# Designing a minibinder for FliW

The target is the flagellar assembly factor FliW from Paenibacillus.

Target sequence: MKTERLEEVEIPRESILRFELGLPGFENLRSFALIQMAEDSDIRTLQSLEESHISFLVSSPFIFHPQYEFDLPEPVQEELELNGEEDLEILAILNVPGDISKATINLLAPLIVNKNNGKAKQYILRSNEYSPRHPIMKPDQIATNIGGGE

Starting binder sequence: MKIRYYLPNGKKSTKIAEIQLIVFYALYTAQYGYTKEEVEEIIEEILEEYAEEYGFSWEMYIDEEENRVEVEVYDEDGNLLYKGSRKLIRR

A model of the two together, with the target as the first chain:
Amino acid sequence: MKTERLEEVEIPRESILRFELGLPGFENLRSFALIQMAEDSDIRTLQSLEESHISFLVSSPFIFHPQYEFDLPEPVQEELELNGEEDLEILAILNVPGDISKATINLLAPLIVNKNNGKAKQYILRSNEYSPRHPIMKPDQIATNIGGGE
Amino acid sequence: MKIRYYLPNGKKSTKIAEIQLIVFYALYTAQYGYTKEEVEEIIEEILEEYAEEYGFSWEMYIDEEENRVEVEVYDEDGNLLYKGSRKLIRR
């Protein structure tokens, strides 16, 4: 894949992700570019290559929730052609409403990415442990951690 | 396969990612400002709200040739933590 007219920029093939079943609410959008917002940025944009107005903010969920863990079933691993953990990248969609203090991350439905072939899937966890709207900006948590560093 | 991850070695931390999100929000909100002064005011208001709590300072630059605003965020020692940029929406 060389250029996509929707962005007027050359997009490296390695940054293109393919979601064969799309995303919930956007099942007809299957090709996305994973775009770095700045060098070394942890927050990235998942930009639809099919509809230029559709994009999602994404990041590693482990940055906001270090104890995040789940089992990935073998059928999903086979679907994405994963040959080991080294092929794997995990992302989660962020929701930033008009008040940043209410920003959330979807821990219930991570994006599972095969870095080698660009195959990706949003996988809904079978646990009730995680929320689709997990808070990112927690005033009490921030105040405690800033002061102590614990 | 069990999926888990521990905090990365090096500079990636929850606090830094939150700063990046704050800068993104400031730039995104300000992109629709009608004047250079309005863009600056919006960014300053948002960043000032979080600067002491997160321990950063910032500098802002509007590149009129590229019609872009840039924000650079520094820690208390003056090290650059993040540089964000966004194209302004023309009116």

All structures and binding outcomes here are computed predictions, and none has been measured.

## Mutant 1

Problem: Would a binder with arginine in place of Ala17 and tyrosine in place of Glu53 be a stronger or a weaker candidate?

Solution: Much weaker, the prediction suggests, so the starting design remains the baseline. Ala17, in the binder's first helix, rests against target Phe64, while Glu53, in the second, only grazes target Pro139. The mutant cannot be placed reliably on FliW. Arginine may crowd a spot suited to a small residue, though tyrosine could also contribute.

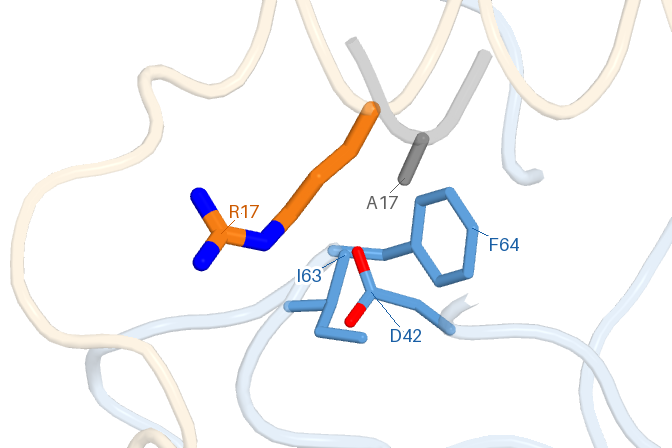
Arginine in place of Ala17 near target Asp42, Ile63 and Phe64, with the old side chain gray, the new one orange and target residues blue. These views use one predicted model apiece and draw its polar contacts as dashes; the discussion ignores those that don't recur across predictions.

## Mutant 2

Problem: What is the expected effect on binding of arginine in place of Lys11 and Lys83, valine in place of Leu21 and leucine in place of Tyr25?

Solution: It is expected to diminish binding, and the baseline stays. Neither lysine makes much contact, but Leu21 leans on target Ile136, and Tyr25 lies against target Gly98 and Ile100, hydrogen bonding to the glycine's backbone. Shrinking both helix residues may loosen this patch, although the mutant's position is too uncertain to tell.

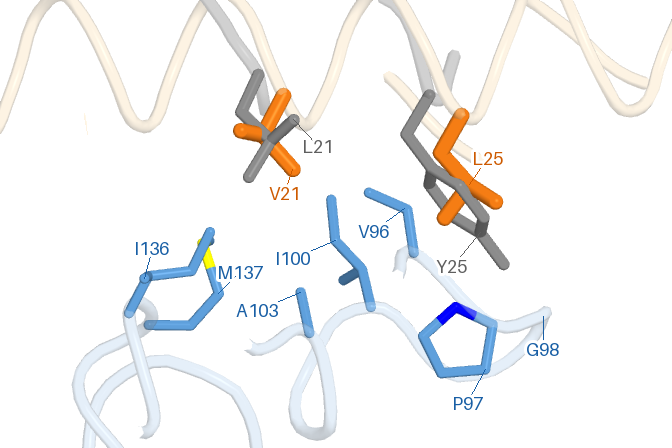
Valine in place of Leu21 and leucine in place of Tyr25, near target Gly98, Ile100 and Ile136.

## Mutant 3

Problem: Evaluate the effect on affinity of isoleucine in place of Lys12, valine in place of Ile16, leucine in place of Gln20 and lysine in place of Glu53.

Solution: Predicted affinity falls sharply, and the edits are dropped. In the baseline, Lys12 forms a salt bridge with target Asp42, and Gln20 hydrogen bonds to that residue's side chain and backbone. Ile16 and Glu53 contribute little contact. No dependable complex emerges, plausibly because hydrocarbon side chains cannot satisfy the aspartate.

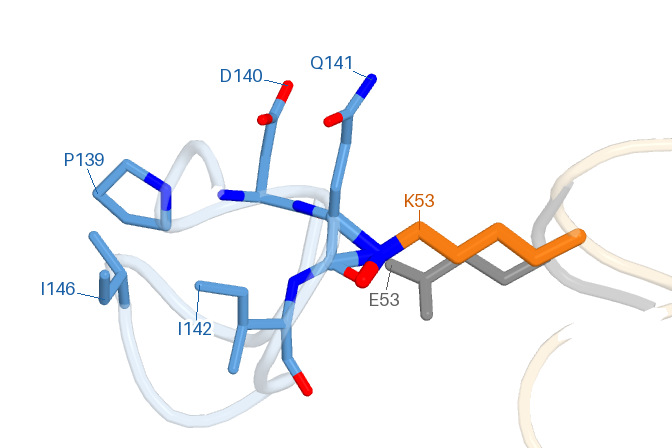
Lysine in place of Glu53, near target Pro139 and Asp140.

## Mutant 4

Problem: Do alanine in place of Ile3 and histidine in place of Gln20 strengthen binding?

Solution: No, predicted binding gets weaker, so neither is kept. Ile3, on the binder's first strand, makes a backbone hydrogen bond with target Phe70 and nestles among Phe70, Leu72, Leu88 and Ile90. Alanine would leave much of that hydrophobic space empty, and histidine may not reproduce glutamine's bonds to target Asp42. Both are inferences, as the mutant's placement is uncertain.

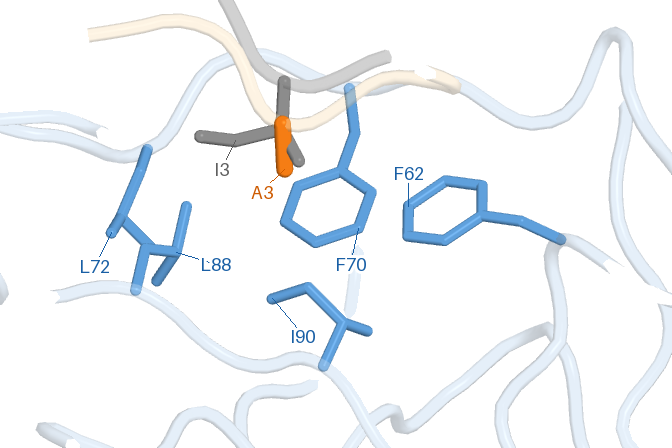
Alanine in place of Ile3, with target Phe70, Leu72, Leu88 and Ile90.

## Mutant 5

Problem: Would aspartate in place of Arg4 and methionine in place of Ser13 make a stronger or a weaker candidate?

Solution: Far weaker, by prediction, and the baseline holds. Loop residue Arg4 only brushes target Phe62, Tyr68 and Glu69, and helix residue Ser13 brushes target Ile63. Such light contacts hardly explain why the mutant finds no convincing fit, though aspartate could be repelled by Glu69.

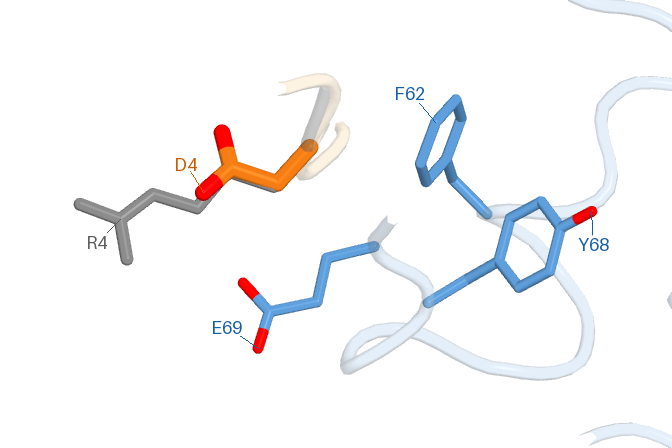
Aspartate in place of Arg4, beside target Phe62, Tyr68 and Glu69.

## Mutant 6

Problem: In brief, what should we expect from valine in place of Tyr5, aspartate in place of Ala17, methionine in place of Phe24 and asparagine in place of Tyr50?

Solution: Binding is expected to diminish greatly, and the set is discarded. The original residues all cover hydrophobic parts of FliW: Tyr5 meets Phe62, Ala17 meets Phe64, Phe24 meets Met37 and Leu57, and Tyr50 meets Ile100. The mutant has no trustworthy bound arrangement. Removing the rings and pressing a charge against Phe64 could each be costly.

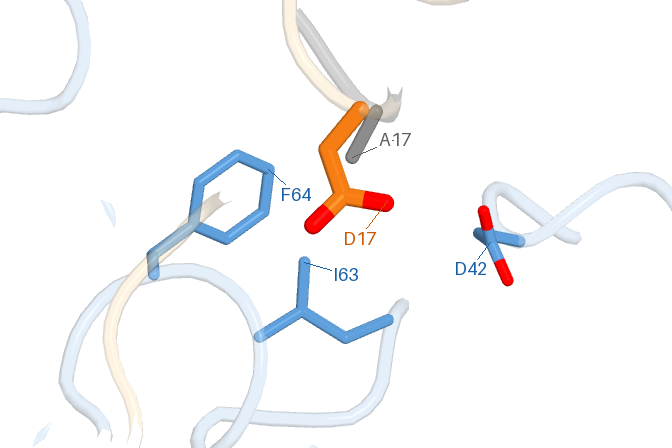
Aspartate in place of Ala17, laid onto the baseline's pose near target Asp42, Ile63 and Phe64.

## Mutant 7

Problem: Evaluate how arginine in place of Lys2 and glutamine in place of Gly84 affect affinity.

Solution: Predicted affinity increases, and this mutant becomes the baseline. Lys2 only skims the target, whereas Arg2 lies along target Glu69, Phe70 and Asp71 and forms salt bridges with both acids. Its broad charged tip seems suited to spanning them. On the binder's fourth strand, Gln84 reaches target Ala38 where glycine had no steady contact, and binder Glu18 now touches target Phe64. Either edit may contribute.

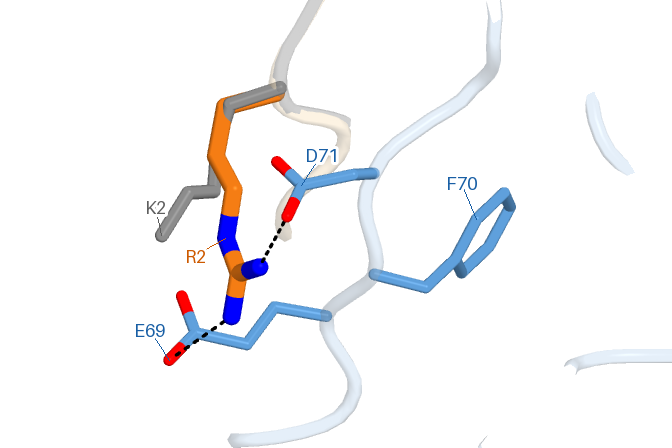
Arginine in place of Lys2, alongside target Glu69, Phe70 and Asp71.

## Mutant 8

Problem: Is binding strengthened by lysine in place of Arg2, aspartate in place of Tyr5, leucine in place of Ile22 and glutamine in place of Phe24?

Solution: No, predicted binding stays about the same, as does the baseline. Lys2 keeps the salt bridge to target Asp71 but not to Glu69. Asp5 retains target Phe62 and loses Pro66, Leu22 trades target Met137 for Ile100, and Gln24 largely withdraws from target Met37 and Leu57. These losses are either tolerated or offset.

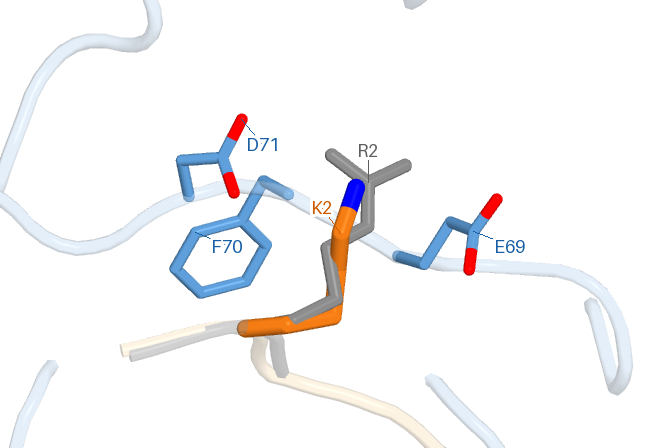
Lysine in place of Arg2, alongside target Glu69, Phe70 and Asp71.

## Mutant 9

Problem: Would lysine in place of Ser13 give a stronger or a weaker candidate?

Solution: Much stronger, according to the prediction, and Lys13 joins the baseline. Serine and lysine alike only graze target Ile63, so the contacts do not explain the gain. Lysine may stabilize the first helix or complement acidic target residues at a distance.

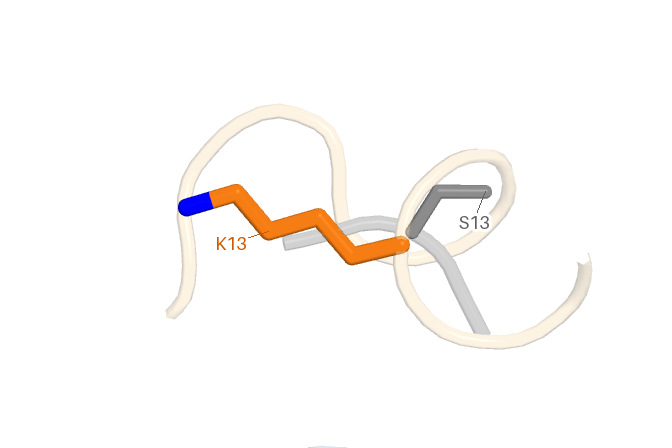
Lysine in place of Ser13, with no target residue close enough to be drawn.

## Mutant 10

Problem: What is the expected effect of tyrosine in place of Arg4 and Ile22, lysine in place of Tyr25 and glutamate in place of Tyr50?

Solution: Binding is expected to diminish sharply, so none is adopted. Tyr4 forfeits the salt bridge that Arg4 now makes with target Glu69. Tyr22 adds contact with target Ile100, but Lys25 loses target Gly98 and Glu50 leaves Ile100. Binder Thr14 and Glu18 also slip off target Phe64. Charged residues probably cover the hydrophobic patch around Ile100 less well than rings do.

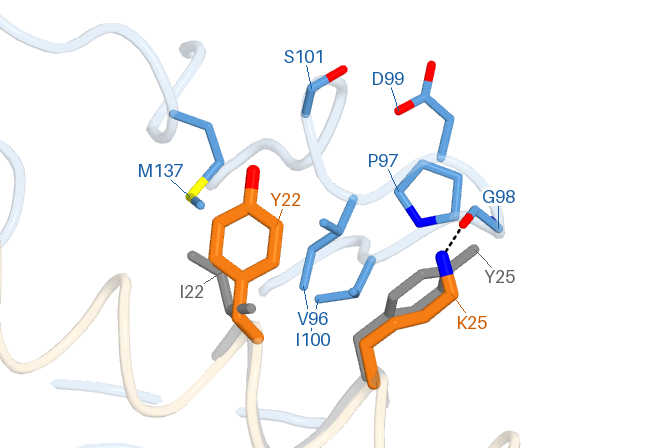
Lysine in place of Tyr25 and tyrosine in place of Ile22, near target Gly98, Ile100 and Met137.

## Mutant 11

Problem: Evaluate the effect on affinity of leucine in place of Ile22 and Phe24, phenylalanine in place of Tyr25 and glutamine in place of Thr29.

Solution: Modelled affinity increases, and all four edits enter the baseline. Leu22 shifts from target Met137 to Ile100, and Leu24 preserves contact with target Met37 and Leu57. Phe25 gives up the hydrogen bond to target Gly98 but lies against Val96 as well as Gly98 and Ile100. Position 29 stays off the interface. Binder Glu18 and Leu21 gain target Ile136 and Ile43, respectively. The first helix seems to achieve a closer hydrophobic fit, though no single edit can be credited.

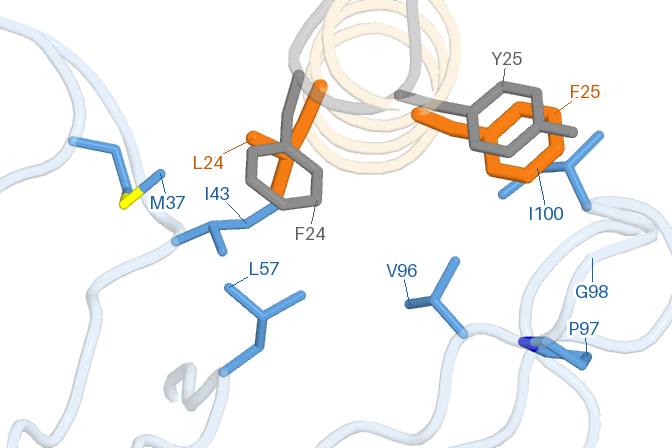
Phenylalanine in place of Tyr25 and leucine in place of Phe24, with target Met37, Leu57, Val96 and Ile100.

## Mutant 12

Problem: Do histidine in place of Arg2, tyrosine in place of Leu21, tryptophan in place of Leu22 and isoleucine in place of Tyr50 strengthen binding?

Solution: No, predicted binding gets far weaker, and the baseline stands. Leu21 sits among target Ile43, Val96, Ile100 and Ile136, with Leu22 and Tyr50 also touching Ile100. Larger rings at 21 and 22 may overfill this region, and mostly uncharged histidine is a poor substitute for arginine's salt bridges. The mutant's placement is too doubtful to confirm either idea.

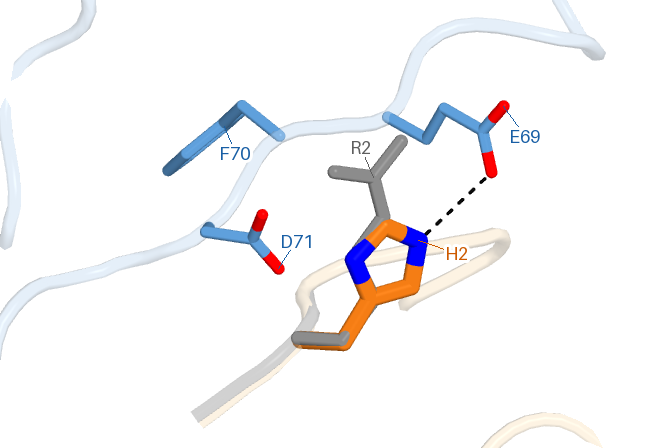
Histidine in place of Arg2, near target Glu69, Phe70 and Asp71.

## Mutant 13

Problem: Would tyrosine in place of Leu7 make a stronger or a weaker candidate?

Solution: Neither; it is predicted to be about equivalent, so leucine stays. From this binder loop, leucine touches target Ile63, and tyrosine reaches Phe62 too. Binder Lys13 gains contact with Ile63 and a salt bridge to target Asp42, while Glu18 loses target Ile136. Extra contacts need not improve a design.

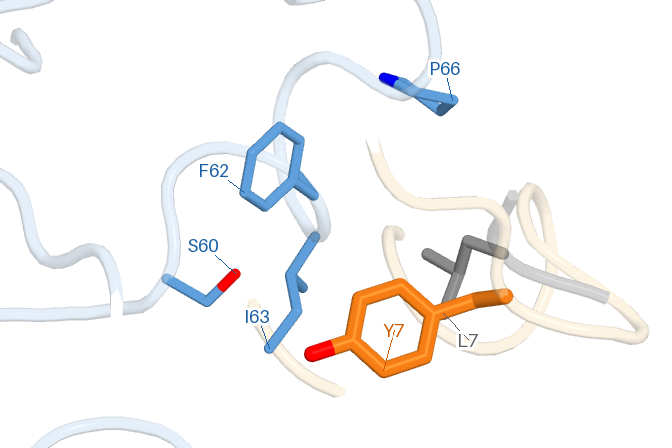
Tyrosine in place of Leu7, beside target Phe62 and Ile63.

## Mutant 14

Problem: In short, how are leucine in place of Arg4 and tyrosine in place of Leu21 expected to affect binding?

Solution: They are expected to diminish it greatly, and neither is retained. Leucine cannot make Arg4's salt bridge to target Glu69, and tyrosine may be too bulky for Leu21's niche between target Ile43, Ile100 and Ile136. No reliable complex is predicted, and the two effects cannot be separated.

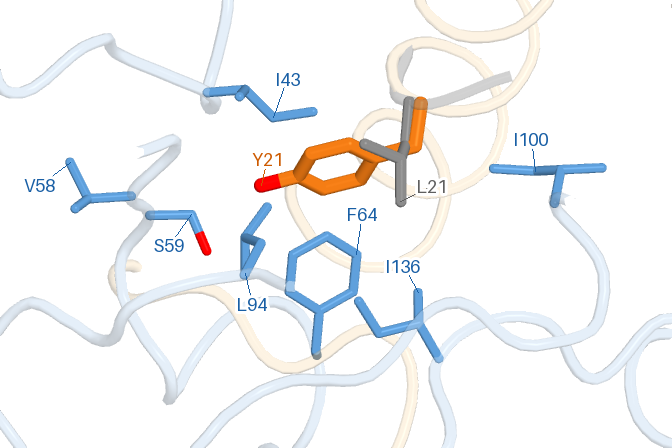
Tyrosine in place of Leu21, laid onto the baseline's pose among target Ile43, Phe64, Ile100 and Ile136.

## Mutant 15

Problem: Evaluate the effect on affinity of glutamate in place of Arg2 and Tyr50, leucine in place of Ile3 and asparagine in place of Gln84.

Solution: Predicted affinity drops steeply, leaving the baseline unchanged. Glu2 puts negative charge beside target Glu69 and Asp71, where arginine made salt bridges, and Glu50 abandons target Ile100 and Met137. Leu3 and Asn84 keep their predecessors' contacts, so the glutamates are the likelier cause, although some neighboring contacts also shift.

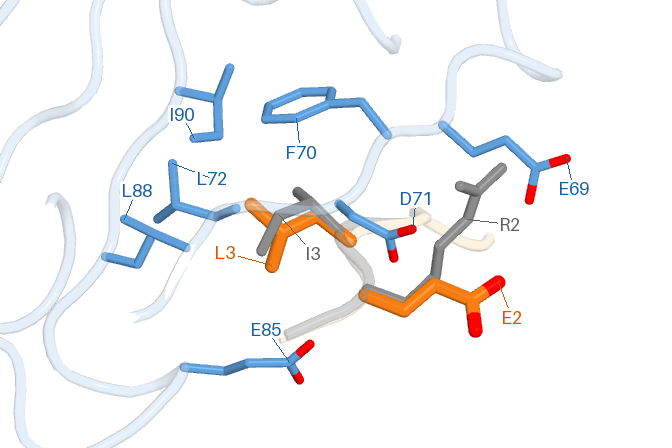
Leucine in place of Ile3 and glutamate in place of Arg2, with target Glu69, Phe70, Asp71 and Leu72.

## What FliW wants from a binder

The best design is mutant 11, which carries Arg2, Lys13, Leu22, Leu24, Phe25, Gln29 and Gln84. Its modelled interface is confident, and it is predicted to bind far better than the starting design.

Final sequence: MRIRYYLPNGKKKTKIAEIQLLVLFALYQAQYGYTKEEVEEIIEEILEEYAEEYGFSWEMYIDEEENRVEVEVYDEDGNLLYKQSRKLIRR

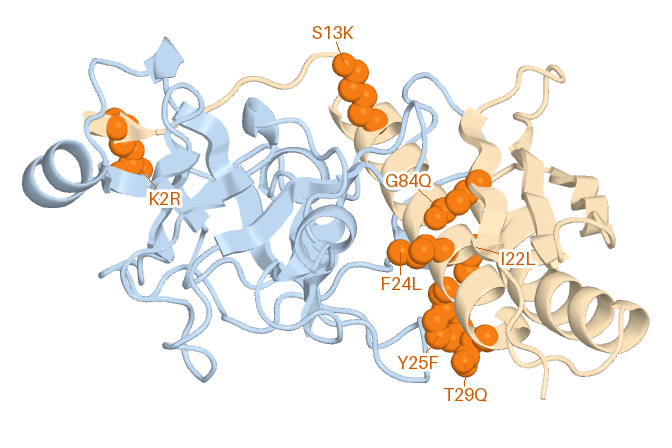
The final complex, with the target pale blue, the binder pale orange and side chains that differ from the start as orange spheres.

The predictions favor a first strand that pairs with the backbone of target Phe70 and Leu72, with a branched hydrophobic residue at binder position 3 and positive charges at 2 and 4 facing the target's Glu69 and Asp71.

Along the first helix, they favor small Ala17 against target Phe64, hydrogen-bonding Gln20 at target Asp42, and leucines at 21, 22 and 24 with Phe25 over the target's hydrophobic surface. Tyr50 helps cover target Ile100 and Met137, and Gln84 reaches target Ala38. Lys13 brings a large predicted gain on its own, for unclear reasons.

The predictions argue against acids at binder positions 2 and 4, charges at 17 and 25, bulky rings at 21 and 22, shrinking Ile3 or Leu21, and replacing Gln20 or Tyr50. These warnings all come from combined edits, so each is less certain individually.